Interviewer: A tyrosine in one of the target's loops is touched by several binder side chains at once. It belongs to a CBM-cenC domain-containing protein from Yokenella regensburgei, paired here with a 63-residue, three-helix minibinder.

The target: MSTENLIIDGSFAEELVHWRTSSPEYVTIVHNPPGDNYAKIAVGNATGLTQVVPRAAGDYTLTFRSCYVGPNCSVRVWGQNQSGGWEFIIFPNMPVNYNQNIWNTNTFNFNVAEKYTEFKVEFYASYQTTFMFTNVSVTKQ

The starting binder: SYMALLQEDIKKMSQELFDRIENRAVEISKKHELVEDDYEKIMYYAIKFKMEVDDAVKFLGLV

Backbone model:
């Protein structure tokens, strides 16, 4: 069903427990009551925040909200091939937004080919940029 | 934005190759206190022309 969110804790209620990053010192979970928490990847090394979704082939929709989006931020979907390597599935351009009081909803459709055993979603901020996002959802179509 | 200009080139790269290029570009950029625009140029040349990062930095005259 397309209504089940395959992302665990897309609003960071449990901080980073269900997420992975090689550079946790650059990732902060900001508490924003009465709203949901959000992730902030800020200014440092090029840093990604990821979650693997153990689902295979099919059509999917990725949705998330973002407010501050600096240059060279991206959301990426990777597919794991039969050799255990990761290949890009989507790498959409993220428009910049320097106003952290304006939240935008982002929606991206993608297809996971049958050759991939699973896929992962990555939120990425390049060198010296900042990315603020929350409400991450992946649904199968 | 180098990501916007190079989407098709980047889509063809493995994660391992992309990360290796990026990690070196970040390392050099931090060492020499380069600004974001310089880092973007390094990434563009390394990816577009398949140059080693150190060679791209030298070509661009950044260090």
């Amino acid at each position: 069903m397309s209504t089940e969110n395959l992302i665990i804790d897309g609003s960071f209620a449990e901080e980073l427990v269900h997420w992975r990053t090689s550079s946790p010192e650059y990732v902060t979970i900001v508490h924003n009551p009465p709203g949901d928490n959000y992730a902030k990847i800020a200014v440092g090394n090029a840093t990604g925040l990821t979650q693997v979704v153990p689902r295979a082939a099919g059509d999917y929709t990725l949705t998330f909200r973002s407010c501050y989006v600096g240059p060279n931020c991206s959301v990426r979907v990777w597919g794991q091939n039969q050799s255990g390597g990761w290949e890009f599935i989507i790498f959409p351009n993220m428009p910049v937004n320097y106003n952290q009081n304006i939240w935008n909803t982002n929606t991206f459709n993608f297809n996971v080919a049958e050759k991939y055993t699973e896929f992962k979603v990555e939120f990425y901020a390049s060198y010296q940029t900042t990315f603020m996002f929350t409400n991450v959802s992946v649904t199968k179509q | 934005s180098y990501m916007a200009l190079l989407q098709e080139d980047i889509k063809k790269m493995s994660q391992e190759l992309f990360d290796r290029i990026e990690n070196r570009a970040v390392e050099i950029s931090k060492k020499h206190e380069l600004v974001e625009d310089d880092y973007e140029k390094i990434m563009y040349y390394a990816i577009k022309f398949k140059m080693e990062v150190d060679d791209a930095v030298k070509f661009l005259g950044l260090v």

How do they meet?

Designer: All structures and binding outcomes here are computational predictions, not experimental measurements. The binder's first helix lies against the target's Phe88 and Phe91, its second runs from Trp78 and Trp86 to that tyrosine, Tyr127, and its third reaches Pro71 and Asn72. Each mutant is compared with the parent sequence, the best design so far.

Interviewer: What comes of the binder swaps M3E and Q15M together?

Designer: The mutant ranks worse. In the parent sequence, Met3 touches the target's Asn72, Phe91 and Tyr124, while Gln15 hydrogen-bonds to Lys120. The mutant has no reliable placement, and either swap could be responsible.

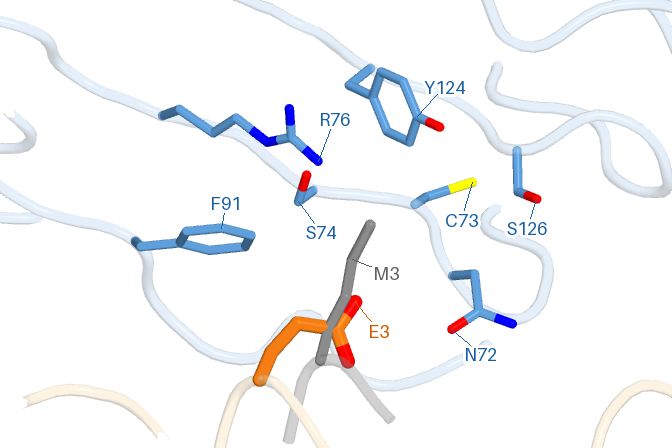
M3E near target Asn72, Phe91 and Tyr124, with the old side chain gray, the new one orange and target residues blue. Throughout, dashed lines are the polar contacts of just the one model drawn; some don't hold up in repeat predictions, and the text doesn't count them.

Interviewer: And S29L, in the second helix?

Designer: It is computed to be unfavorable. Ser29 sits against the target's Tyr127, and with leucine the model cannot settle on an arrangement. The larger side chain may not fit.

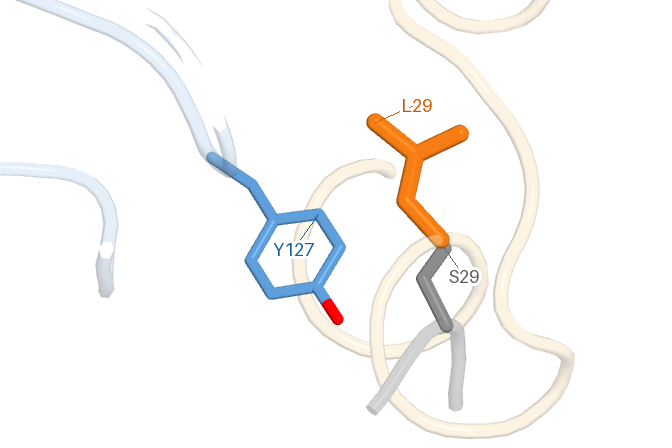
S29L beside target Tyr127.

Interviewer: What about V26Y with S29I?

Designer: The pair underperforms in silico. Both original residues touch the target's Tyr127, Val26 also meets Asn45, and the mutant's position is uncertain. Crowding is plausible, though the swaps cannot be separated.

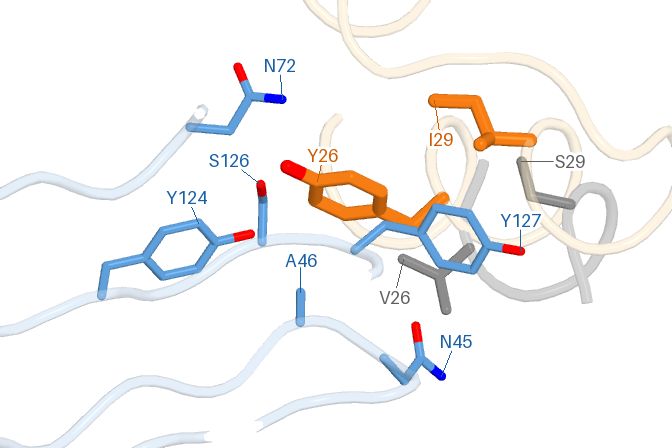
V26Y and S29I near target Asn45, Tyr124 and Tyr127.

Interviewer: How does I10V with K11Y fare?

Designer: The modelled interface improves, and both swaps enter the parent sequence. Val10 keeps isoleucine's contacts with the target's Phe88 and Phe91. Lys11 touched only Phe91, whereas Tyr11 spreads across Phe88, Ile90 and Phe91 and hydrogen-bonds to the Phe91 backbone. The binder's Phe18 also reaches both phenylalanines and Glu22 gains a salt bridge to Arg76, while Ser1 and Met3 lose contacts. A ring plausibly suits this hydrophobic patch, but neither swap earns the credit alone.

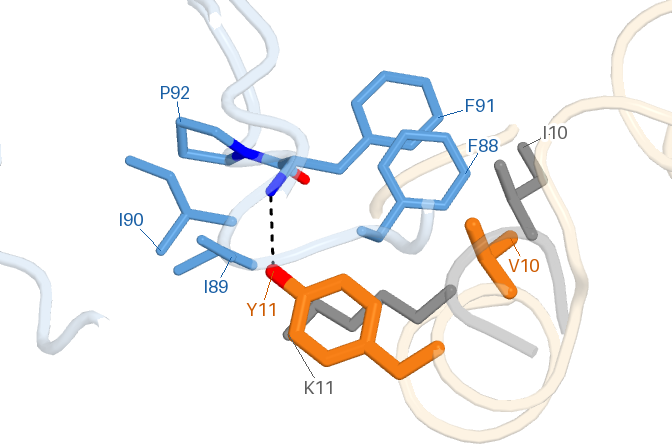
I10V and K11Y near target Phe88, Ile90 and Phe91.

Interviewer: What does L34I do, in the loop after the second helix?

Designer: It ranks about the same and is not kept. The backbone hydrogen bond to the target's Tyr127 survives, although the one to Gln128 goes. Main-chain bonding may depend little on which of these similar side chains is present.

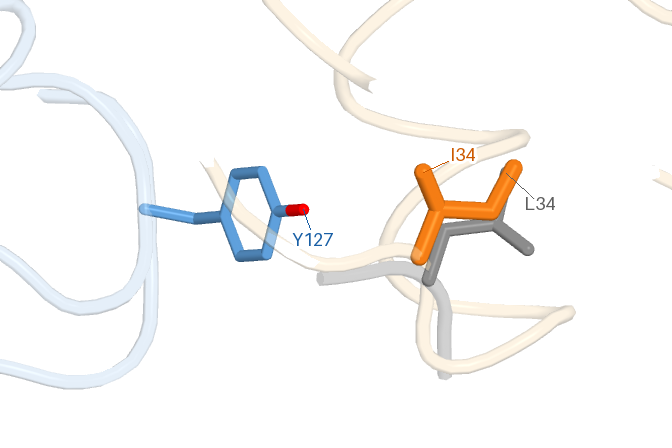
L34I beside target Tyr127.

Interviewer: And V10Y, at the end of the first helix?

Designer: The calculation disfavors it. Val10 nestles against the target's Phe88 and Phe91, and tyrosine leaves no dependable pose. Its ring may be too large for that spot.

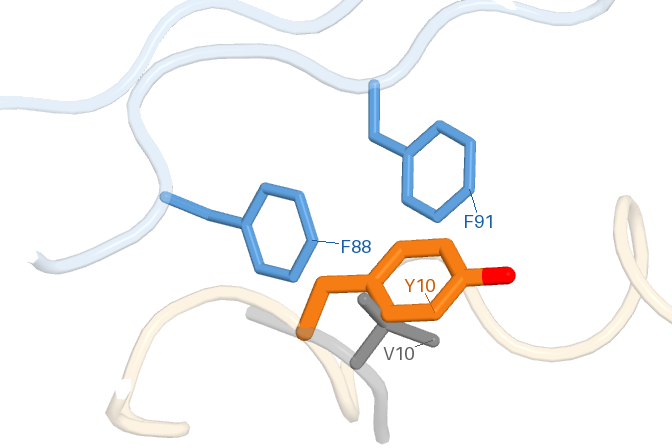
V10Y near target Phe88 and Phe91.

Interviewer: What happens with E36K, in the third helix?

Designer: The ranking is essentially unchanged, so glutamate stays. It hydrogen-bonds to the target's Asn72 and touches Gln128, while lysine rests on Pro71 instead. The sign of the charge seems to matter little here.

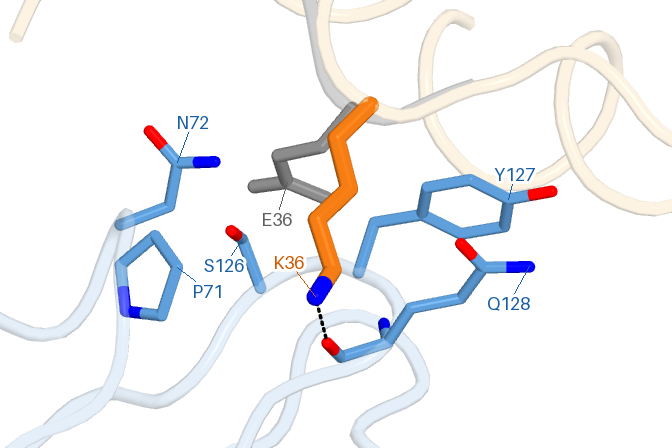
E36K near target Pro71, Asn72 and Gln128.

Interviewer: How about K12G, in the loop after the first helix?

Designer: This mutant ranks far better and becomes the parent sequence. Lys12 had no steady contact, but Gly12 and neighboring Met13 both form backbone hydrogen bonds with the main chain of the target's Phe88. Glycine allows backbone angles that other residues resist, which probably lets the loop lie along this strand. The binder's Phe18 also gains Trp78, while Tyr11 gives up its Ile90 contact and its hydrogen bond to Phe91.

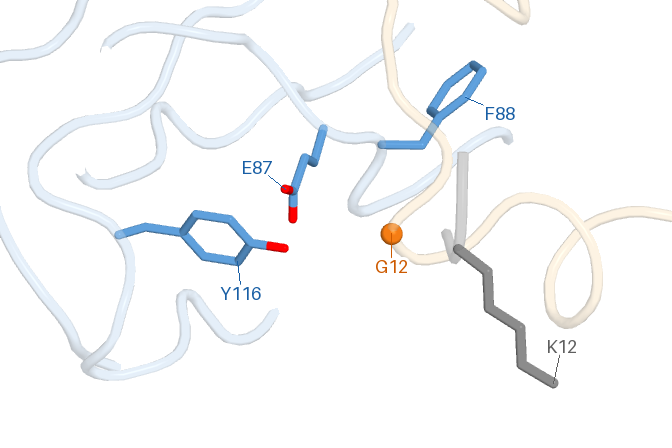
K12G near target Glu87, Phe88 and Tyr116, with the old binder laid onto the new pose.

Interviewer: And next door, M13I?

Designer: The modelled interface deteriorates. Met13's backbone bond to the target's Phe88 disappears, isoleucine finds no lasting contact, and the binder sits differently. Branching close to the backbone may disturb the loop's shape.

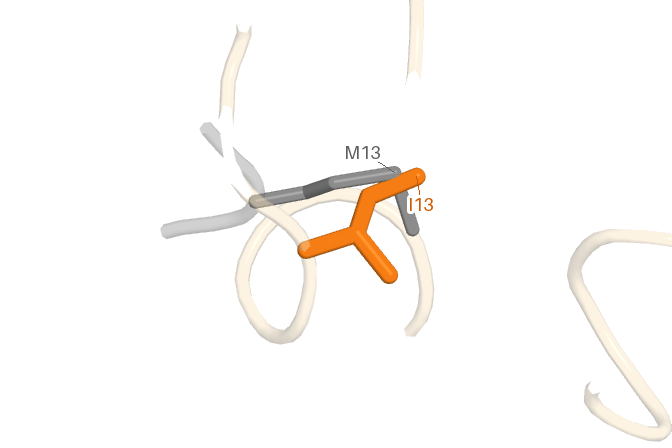
M13I with the old binder laid onto the new pose and no target residue near enough to draw.

Interviewer: What does V10K give?

Designer: It is computed to be roughly neutral, and valine stays. The binder adopts another pose, with Lys10 against the target's Tyr127 rather than Phe88 and Phe91. The tie therefore does not show that lysine suits valine's spot.

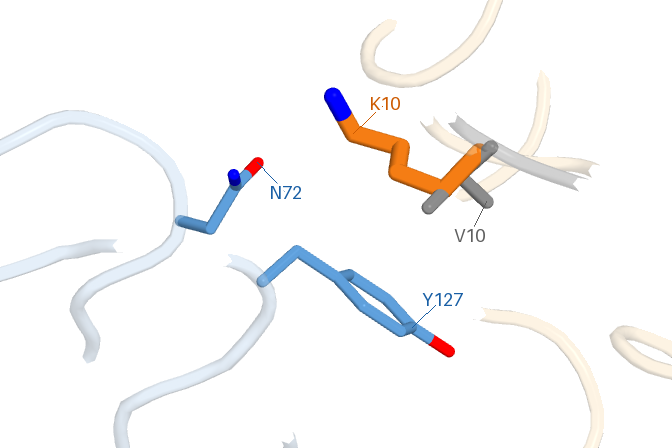
V10K near target Asn72 and Tyr127, with the old binder laid onto the new pose.

Interviewer: And Q15E, in the second helix?

Designer: The calculation has no real preference, so glutamine remains. Glutamate keeps the contacts with the target's Trp78 and Trp86 and turns the Lys120 hydrogen bond into a salt bridge. It also brings negative charge near the target's Glu122, which may cancel the benefit.

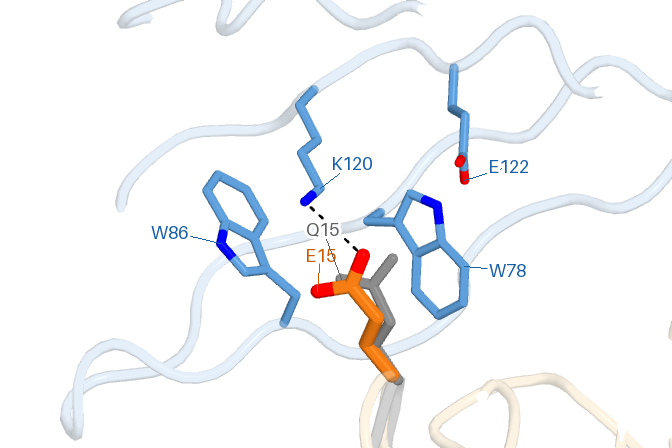
Q15E among target Trp78, Trp86, Lys120 and Glu122.

Interviewer: Further along that helix, F18S?

Designer: It underperforms in silico. Phe18 fits among the target's Trp78, Phe88 and Phe91, whereas Ser18 hydrogen-bonds to Asn72 in a different pose. Serine is presumably too small and polar to fill that aromatic cluster.

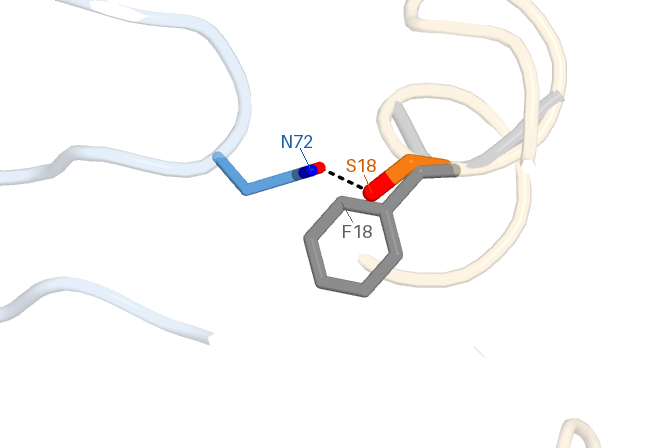
F18S near target Asn72, with the old binder laid onto the new pose.

Interviewer: What of S1R with Q7L?

Designer: Together they are computed to be unfavorable. Ser1 only grazed the target's Asn93, and Gln7 lay on Phe91. The binder relocates, putting Leu7 against Gly44 and Arg1 near the similarly charged Arg76. The contacts don't reveal which swap drives the move.

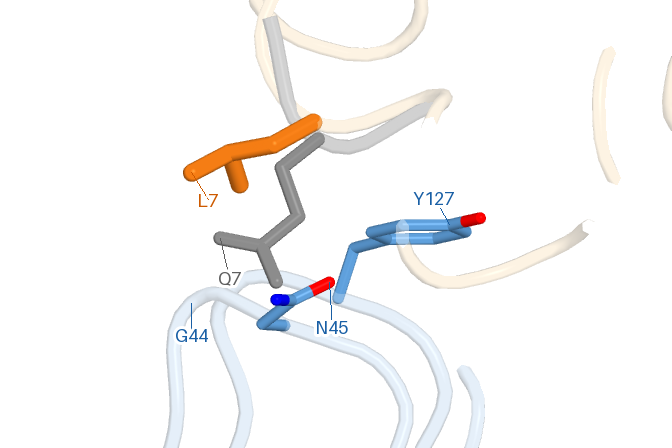
Q7L near target Gly44, Asn45 and Tyr127, with the old binder laid onto the new pose.

Interviewer: How does Q15N compare?

Designer: It ranks far worse. Asparagine retains both tryptophan contacts and the backbone bond to the target's Trp86, but loses the hydrogen bond to Lys120. It is one carbon shorter than glutamine and glutamate, which both reach that lysine, so length is the likely issue.

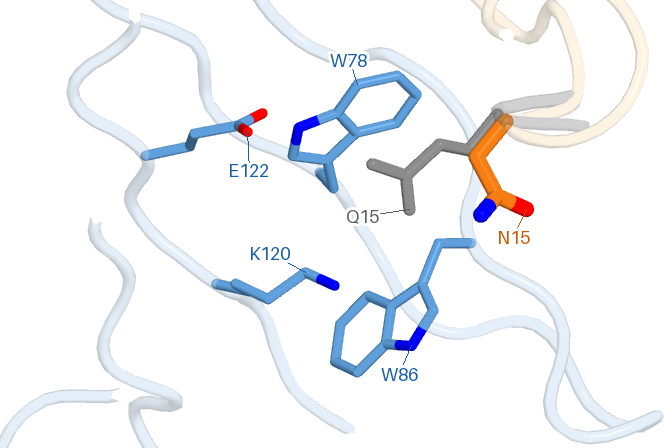
Q15N among target Trp78, Trp86, Lys120 and Glu122.

Interviewer: And V26L?

Designer: It performs about equally in silico and is not adopted. Leucine touches the target's Tyr127 as valine does, though the binder's Ser29 loses its contact with that ring. A little extra bulk appears tolerated.

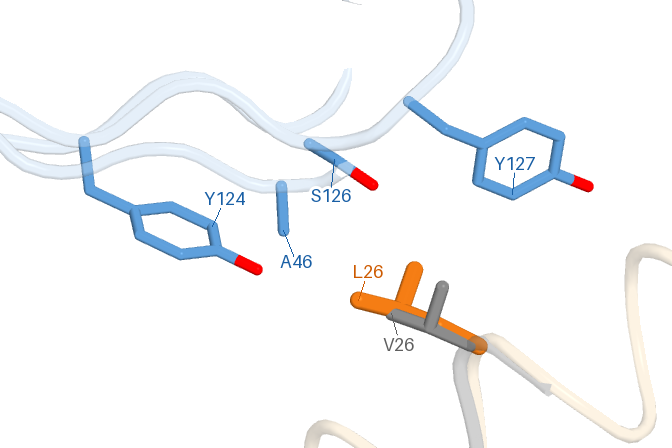
V26L near target Ala46, Tyr124 and Tyr127.

Interviewer: What is the result of E36H?

Designer: The calculation favors it, and it joins the parent sequence. By this stage Glu36 touches only the target's Pro71. Histidine meets Pro71, Asn72 and Tyr127 and hydrogen-bonds to Asn72, while the binder's Tyr39 gains contact with Tyr127. A flat, polar ring seems to fit this corner more fully than glutamate or lysine.

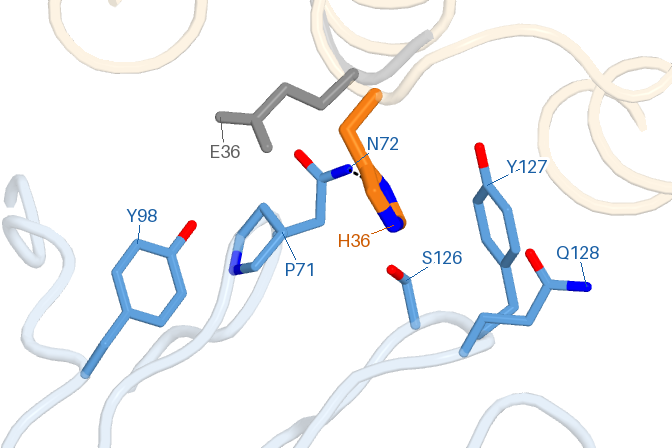
E36H near target Pro71, Asn72 and Tyr127.

Interviewer: And Q7E with E22R?

Designer: The modelled interface deteriorates sharply. Glu22 had a salt bridge to the target's Arg76 and a hydrogen bond to Tyr124; Arg22 loses both and merely leans on Tyr124. Glu7 hardly reaches Phe91, which Gln7 touched, and Phe18 leaves Phe91 as the pose shifts. The charge reversal is a natural suspect, but it is not isolated.

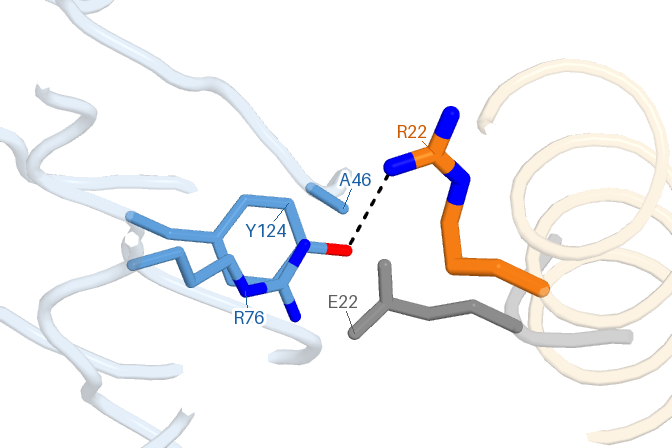
E22R near target Ala46, Arg76 and Tyr124.

Interviewer: Which design comes out best overall?

Designer: The one carrying I10V, K11Y, K12G and E36H. It ranks far better than the start, with a confidently predicted interface in which Tyr11 now rests on the target's Ile89.

Its sequence: SYMALLQEDVYGMSQELFDRIENRAVEISKKHELVHDDYEKIMYYAIKFKMEVDDAVKFLGLV

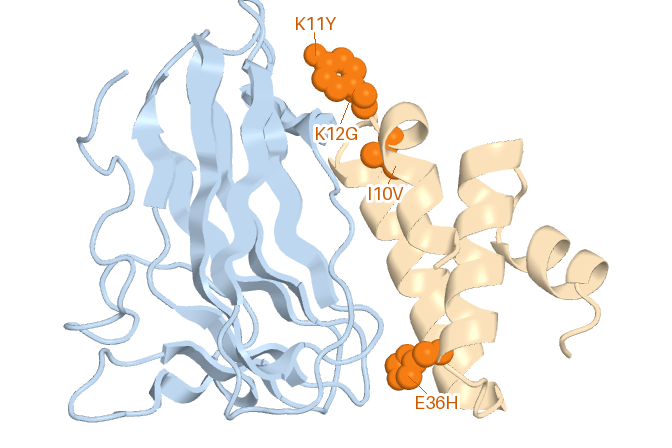
The whole final complex, with the target pale blue, the binder pale orange and side chains that differ from the start as orange spheres.

Interviewer: What does this target want from a binder?

Designer: The predictions favor backbone pairing with the target's Phe88 and Trp86, supplied by the binder's Gly12, Met13 and Gln15. They favor Phe18 within the cluster of Trp78, Phe88 and Phe91, with Val10 and Tyr11, introduced together, alongside. Position 15 appears to need a polar side chain long enough to reach Lys120, and Glu22 complements Arg76 and Tyr124. Around Tyr127, they favor valine or leucine at 26, a small residue at 29 and histidine at 36.

They argue against tyrosine at 10, isoleucine at 13, asparagine at 15, serine at 18 and added bulk at 29. Positive charge facing the target's Arg76 also looks risky, though that evidence comes only from double mutants.